Substitutions in a minibinder against ribosomal protein uL10

The starting design was a helical minibinder of 94 residues, modelled against large ribosomal subunit protein uL10 from Thermotoga petrophila. Its first two helices lay along the target's C-terminal helical region, with some support from the third.

Target sequence: MLTRQQKELIVEEMSEIFKKTSLILFADFLGFTVADLTELRSKLREKYGDGARFRVVKNTLLNLALKNAEYEGYEEFLKGPTAVLYVTEGDPVEAVKIVYNFYKDKKADLSRLKGGFLEGKKFTAEEVENIAKLPSKEELYAMLVGRVKAPITGLVFVLSGILRNLVYVLNAIKEKKSE

Starting binder sequence: QSEEEALEKLLEQLNEVFGNYFDKIMEGMSKEERDAFVAAQKRRVNRALKILEEIEKDGPLTEIEQKIYNMLKEMREKFDKWQAIRKAEKELEQ

Structure prediction before any mutation:
């Protein structure tokens, strides 16, 4: 059982993560063995290092963290056992592909991927597959330059990615000046 | 040097995507989705502006940094106007 102080630390940590993450995917993990979850986490660690995690968190703590990060419309995702996939560094769409394919390969009910938020845009369980099949940011950008119709979620992903990369580059400039 | 080249590319991309597709993105969303989307993008814009202001404390912004600063300020103004209109709409709907 977690102490009140430990719970407060988790909420603070998750709040900061949710303020900067490019993705939150809510998932039901019931029926997976410890070995299954370890395998999934290893796939994410191999690709992202510390930049993405699949983490089981109590719904009451998730609720507080999401509220602190000013998310809305998440309550439906917090019914039943909940894990969150979040991406603070790297391509969030690739992380969705990894988890989606893992659930598919284990023949789990894909509706257990409850939905979430991609770059601030809410998506439902029905949309998870569509996100997993999105073209790369480079392909989407090329489509936009060529005036080819793209899905709205892809347009959000491209614009948000540009702003995220801008913050990253500006931070790198700032860090060089402070050395 | 390589950061400055990255900024030039990002400004070009931002002008292209925001300038030509922002309205289409907004039209493709519900009012609640627009609220969340605008809030998220505004947070990113504000964070980028804050970093630029910190950089400026150590000397004048470069030409590309200034252009990005100006673009971000225009984006924030557009987001602020949208949020003000949306707030007024919510008050009328009560």
């Amino acid at each position: 059982m977690l102490t009140r102080q430990q719970k407060e630390l988790i909420v603070e940590e998750m709040s900061e993560i949710f303020k900067k993450t490019s993705l939150i995917l809510f998932a039901d993990f019931l029926g997976f063995t410890v070995a299954d979850l370890t395998e999934l986490r290893s796939k994410l660690r191999e690709k992202y290092g510390d930049g993405a995690r699949f983490r089981v968190v109590k719904n009451t703590l998730l609720n507080l963290a999401l509220k602190n990060a000013e998310y809305e419309g998440y309550e439906e995702f917090l019914k039943g056992p909940t894990a969150v996939l979040y991406v603070t560094e790297g391509d969030p769409v690739e992380a969705v592909k990894i988890v989606y394919n893992f659930y598919k390969d284990k023949k789990a009910d894909l509706s257990r991927l409850k939905g979430g938020f991609l770059e601030g845009k809410k998506f439902t369980a029905e949309e998870v597959e569509n996100i997993a099949k999105l073209p790369s940011k480079e392909e989407l950008y090329a489509m936009l330059v060529g005036r080819v119709k793209a899905p709205i979620t892809g347009l959000v992903f491209v614009l948000s990615g540009i702003l995220r990369n801008l913050v990253y580059v500006l931070n790198a400039i700032k860090e060089k000046k402070s050395e | 040097q390589s950061e400055e080249e990255a900024l030039e590319k990002l400004l070009e991309q931002l002008n292209e995507v925001f300038g030509n597709y922002f309205d289409k993105i907004m039209e493709g969303m519900s009012k609640e989705e627009r609220d969340a989307f605008v809030a998220a993008q505004k947070r990113r814009v504000n964070r980028a502006l804050k970093i630029l202001e910190e950089i400026e404390k150590d000397g004048p912004l470069t030409e590309i940094e200034q252009k990005i600063y100006n673009m971000l300020k225009e984006m924030r103004e557009k987001f602020d106007k949208w949020q003000a209109i949306r707030k007024a709409e919510k008050e009328l709907e009560q």

Binder Leu7, Leu10, Leu14, Val17, Val45 and Ile51 covered a hydrophobic stripe that included target Leu159, Ile162, Leu163, Leu166 and Leu170, and salt bridges flanked this core. All structures and outcomes described here were computed from models of the interface, and none was measured. Each variant was compared with the parent sequence, meaning the best design up to that point.

(1) Leu14 to Ile left predicted binding essentially unchanged. Both isomers contacted target Ile162 and Leu163, suggesting that this part of the stripe accepted either branching pattern at the same side-chain size. Leu14 was retained.

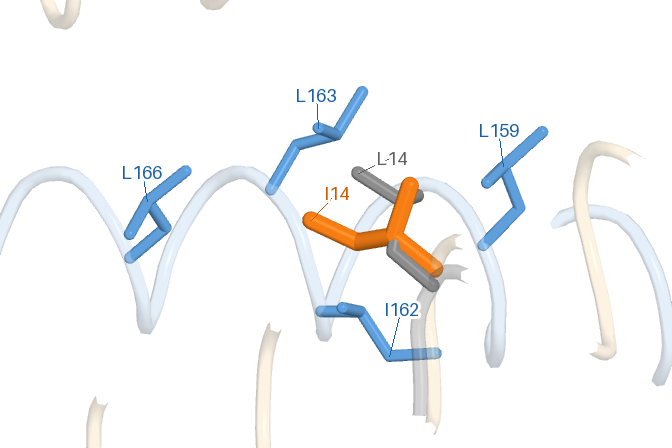
Leu14 to Ile near target Ile162 and Leu163, with the old side chain in gray, the new one in orange and target residues in blue. The close-ups each come from a single predicted structure, whose polar contacts are dashed; some don't hold up in repeat predictions, and the text doesn't count them.

(2) Ala40 to Arg produced a large predicted gain. The alanine, on helix 2, had no persistent contact, whereas arginine hydrogen-bonded to target Tyr71 and the backbone of target Phe18 and Thr21, and lay against target Glu119. Its length and multiple hydrogen-bond donors probably recruited a polar site beyond the stripe, outweighing a lost bond between binder Gln41 and target Ser160. This variant became the parent sequence.

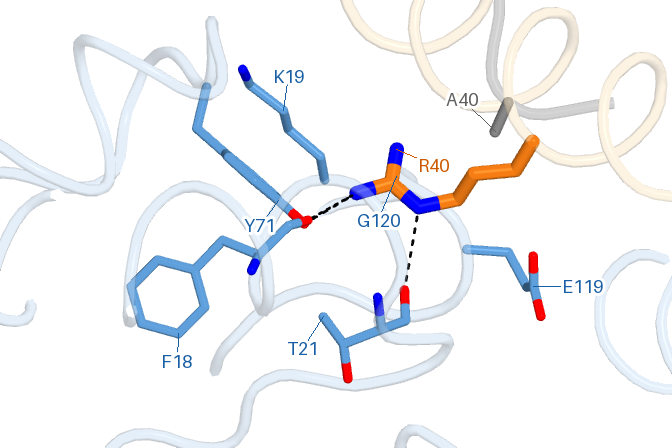
Ala40 to Arg, with target Phe18, Thr21, Tyr71 and Glu119.

(3) Val45 to Glu was predicted to destabilize the complex. Valine had rested against target Leu163, while glutamate found no lasting partner. A carboxylate was presumably a poor replacement for a nonpolar group beside the hydrophobic stripe, and Val45 was kept.

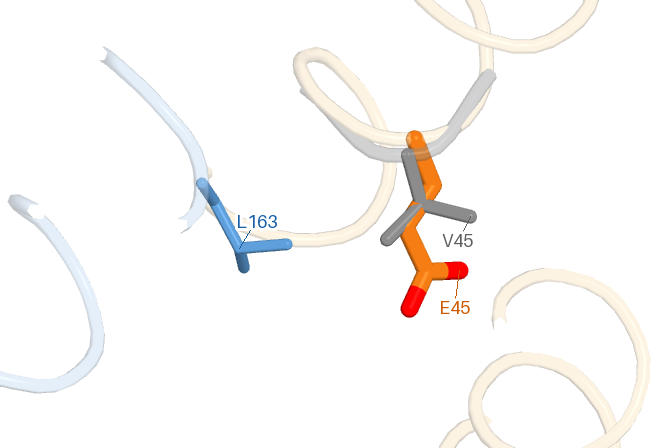
Val45 to Glu beside target Leu163.

(4) Leu14 to Phe with Tyr21 to Phe greatly underperformed in silico and was discarded. On helix 1, Phe14 added target Leu159 to the existing contacts. Phe21 still touched target Leu144 but, lacking the hydroxyl, lost hydrogen bonds to that residue's backbone and to target Arg147, along with contact to target Leu155. The salt bridge from binder Glu16 to Arg147 also disappeared. Either these losses or crowding at position 14 could have been responsible.

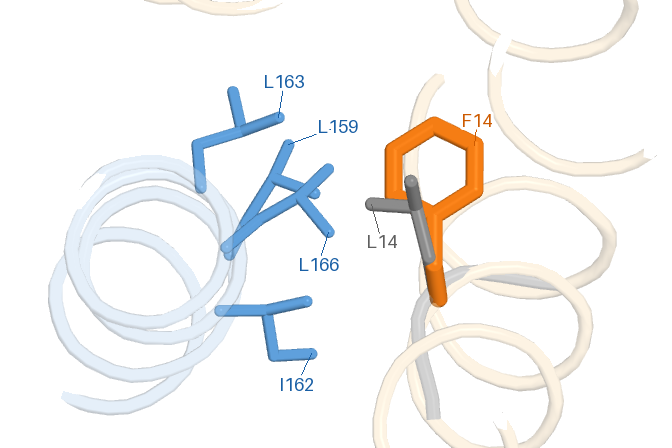
Leu14 to Phe among target Leu159, Ile162, Leu163 and Leu166.

(5) With Tyr21 to Leu and Ala48 to Met, predicted binding was sharply reduced. Methionine reached target Leu163, Leu166, Val167 and Leu170, a surface that alanine had only grazed. Leu21 kept contact with target Leu144 but lost the tyrosine's hydrogen bonds. Their loss was again a plausible cause, although the bulk of methionine may have contributed. Neither substitution was kept.

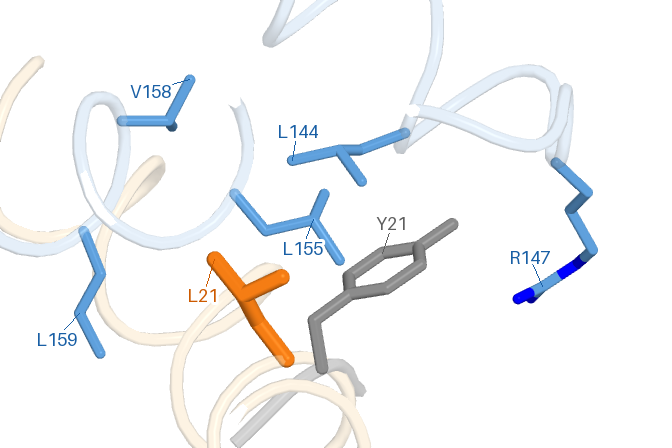
Tyr21 to Leu, with target Leu144, Arg147 and Leu155.

(6) Glu16 to Met together with Phe37 to Ile gave a large predicted loss. Met16 stayed against target Tyr141 and Val145 but could not form the salt bridge to target Arg147. The Phe37 ring had spanned target Glu119, Val156 and Leu159, of which the smaller isoleucine reached only Val156. Charge pairing and surface coverage thus declined together, and the parent sequence stood.

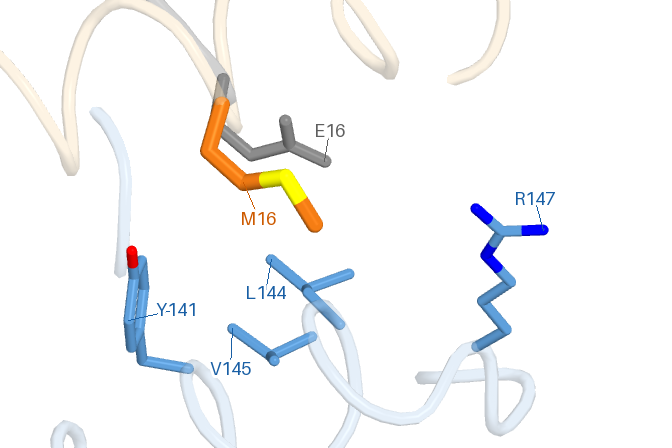
Glu16 to Met near target Tyr141, Val145 and Arg147.

(7) The variant carrying Gln41 to Lys and Glu54 to Ala underperformed in silico and was dropped. Gln41 had hydrogen-bonded to target Glu119, and lysine bonded to that residue's backbone and to target Ser160. Ala54 gave up a salt bridge with target Lys174. That lost charge pair seemed the likelier cost, though it was not tested alone.

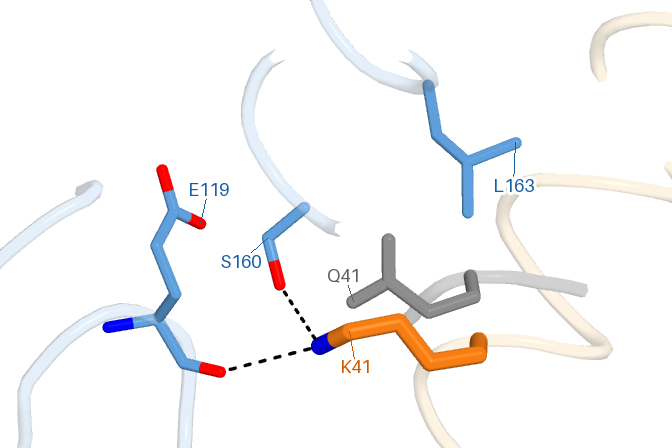
Gln41 to Lys, with target Glu119, Ser160 and Leu163.

(8) Glu33 to Gln plus Asp58 to Trp was predicted to destabilize the complex severely. Glu33 had formed a salt bridge with target Lys121 and a hydrogen bond to the backbone of target Lys122. Glutamine, similar in size but neutral, scarcely met that strand, suggesting that the charge had held the side chain there. Trp58 gained contacts with target Lys177 and Ser178, near the chain's end, but the pair was not carried forward.

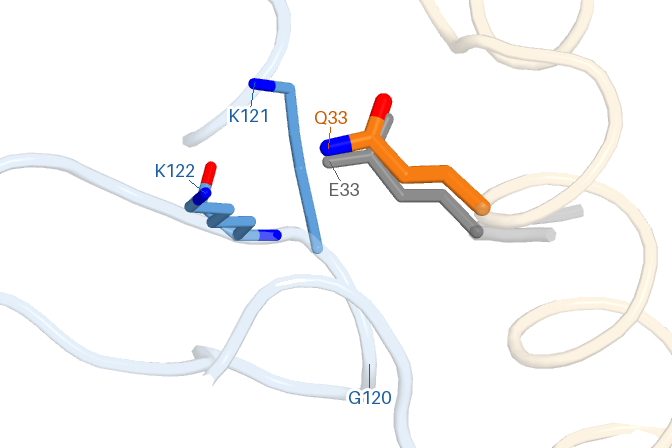
Glu33 to Gln beside target Gly120, Lys121 and Lys122.

(9) Glu16 to Arg with Tyr21 to Ala caused a large predicted loss and was rejected. Arg16 replaced the salt-bridge partner of target Arg147 with a like charge and only brushed target Val145. Ala21 still met target Leu144 but made no hydrogen bonds. Together, the substitutions removed the polar links from helix 1 to this patch, which probably explained the result.

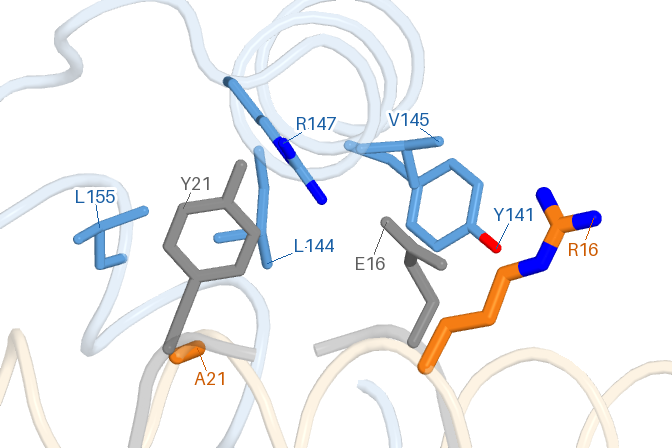
Tyr21 to Ala and Glu16 to Arg, with target Leu144, Val145 and Arg147.

(10) For Gln13 to Gly with Gln41 to Arg, predicted binding was greatly reduced. Glycine largely withdrew from target Tyr141 and Ile162, and binder Glu16 lost contact with target Tyr141 and Val145, perhaps because glycine loosened helix 1. Arg41 hydrogen-bonded to target Ser160 in place of target Glu119. The effects could not be separated, and neither substitution was retained.

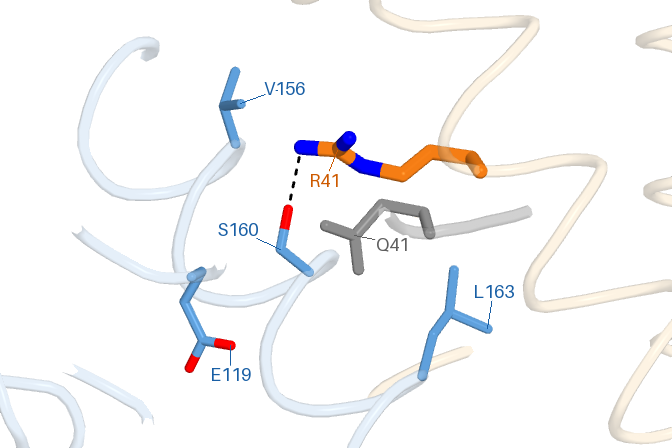
Gln41 to Arg near target Glu119, Ser160 and Leu163.

(11) Ala36 to Ile with Arg44 to Lys outperformed the parent sequence in silico. Isoleucine settled against target Tyr71 and Gly120, where alanine had offered little surface. Lys44 preserved the salt bridge to target Glu119 and lay along target Ser160, Leu163 and Arg164. Nearby, binder Arg40 left Glu119 and added a hydrogen bond to the backbone of target Lys19. A closer fit along this face of helix 2 was the likely benefit, and both substitutions were carried forward.

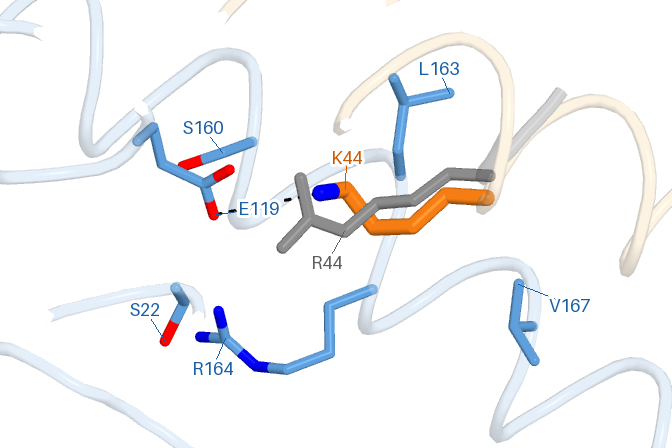
Arg44 to Lys, with target Glu119, Ser160, Leu163 and Arg164.

(12) Leu10 to Tyr with Glu32 to Asn was predicted to stabilize the complex. Tyrosine kept contact with target Asn165, Leu166 and Val169 but not Ile162. Glu32 had sat close to the like-charged target Glu72, whereas asparagine hydrogen-bonded to the backbone of target Glu70 and Glu72. Exchanging repulsion for hydrogen bonds offered a plausible explanation, although neither substitution was isolated. Both entered the parent sequence.

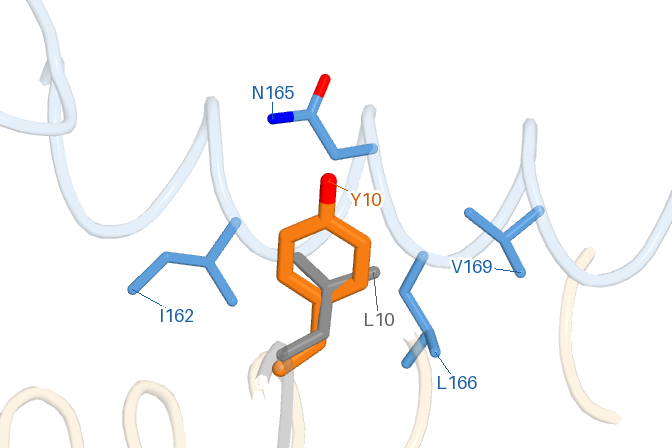
Leu10 to Tyr among target Ile162, Asn165, Leu166 and Val169.

(13) Ala48 to Val made no appreciable difference to predicted binding. Valine engaged target Leu166, Val167 and Leu170 more fully than alanine, but binder Leu72 lost its contact with Leu166. Packing may have been merely redistributed, and Ala48 stayed.

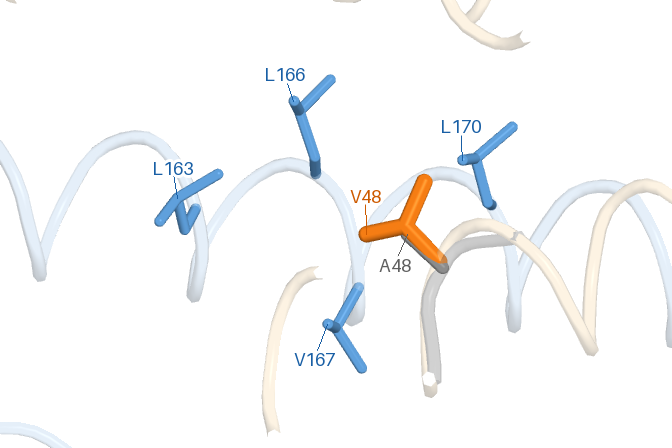
Ala48 to Val beside target Leu166, Val167 and Leu170.

(14) Ala6 to Ile performed on a par with the parent sequence in silico and was not adopted. Either residue contacted only target Val169, so the larger side chain found no new partner, while binder Glu3 lost some contact with target Val169 and Lys176.

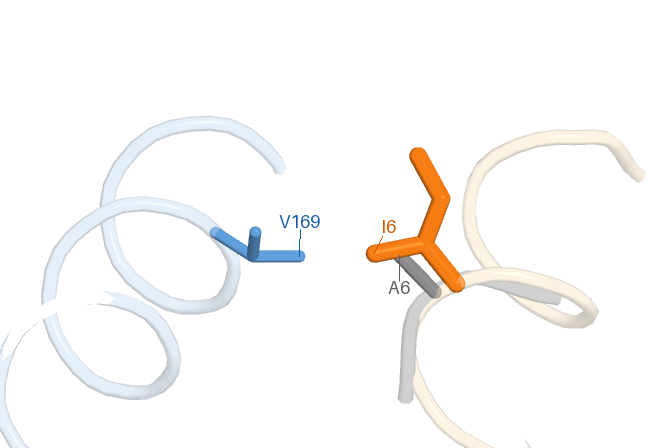
Ala6 to Ile next to target Val169.

(15) Glu3 to Ala combined with Phe37 to Arg brought a large predicted loss. Ala3 retained only target Ile173, forfeiting the salt bridge to target Lys176. Arg37 hydrogen-bonded to the backbone of target Glu119 but put a charged residue against target Val156, the nonpolar partner of the original ring. Binder Leu14, Glu16 and Val17 also lost contacts, hinting that helix 1 had shifted. The variant was set aside.

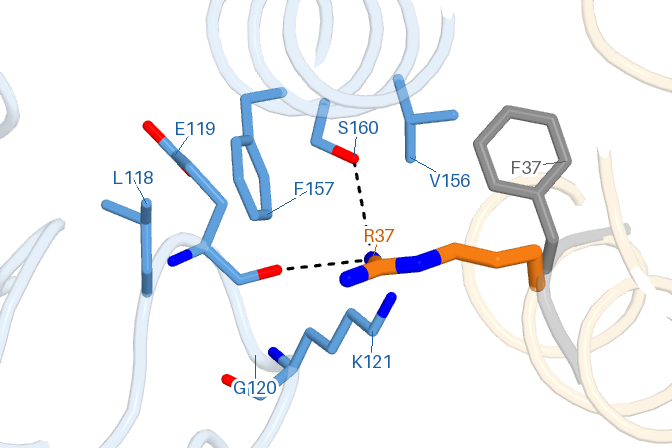
Phe37 to Arg near target Glu119 and Val156, with the old binder laid onto the new pose.

(16) After Asn32 to Met and Asp58 to Pro, predicted binding was about the same. Methionine exchanged the asparagine's hydrogen bonds for contact with target Tyr71 and Glu72, and proline gave up only a glancing contact with target Lys177. Avoiding negative charge at position 32 may therefore have mattered more than those bonds. The parent sequence was kept.

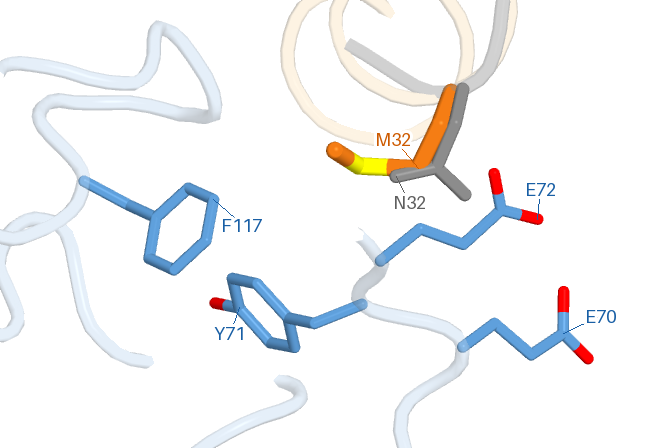
Asn32 to Met, with target Glu70, Tyr71 and Glu72.

The best design was variant 12, which differed from the start by Leu10 to Tyr, Glu32 to Asn, Ala36 to Ile, Ala40 to Arg and Arg44 to Lys. It far outperformed the starting design in silico, and its interface was predicted with confidence.

Final binder sequence: QSEEEALEKYLEQLNEVFGNYFDKIMEGMSKNERDIFVARQKRKVNRALKILEEIEKDGPLTEIEQKIYNMLKEMREKFDKWQAIRKAEKELEQ

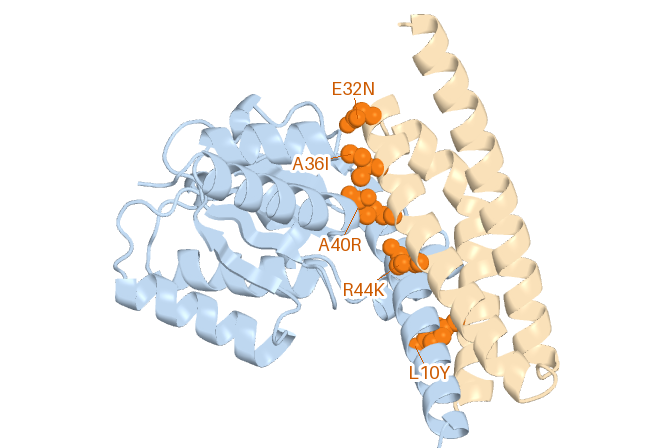
The final complex, with the target in pale blue, the binder in pale orange and side chains differing from the start as orange spheres.

Overall, the predictions favored a binder that covered the target's stripe from Leu155 to Ile173 with nonpolar side chains, including Leu7, Leu14, Val17, Phe37, Val45 and Ile51, with tyrosine accommodated at position 10. Extra bulk at binder position 6 or 48 brought no evident benefit, and a negative charge at 45 was disfavored. The clearest single gain came from binder Arg40, a long hydrogen-bond donor that reached the target backbone around Phe18 to Thr21. On the same helix, the predictions favored a neutral residue at 32, isoleucine at 36 and lysine at 44, each tested only in a pair.

The predictions also favored keeping the binder's polar anchors: Tyr21 for the backbone of target Leu144, and Glu3, Glu16, Glu33 and Glu54 for target Lys176, Arg147, Lys121 and Lys174, respectively. Every variant that replaced one of these, or binder Gln13, Phe37 or Gln41, showed a predicted loss. Such replacements appeared best avoided, although each came with a second substitution and its individual cost remained uncertain.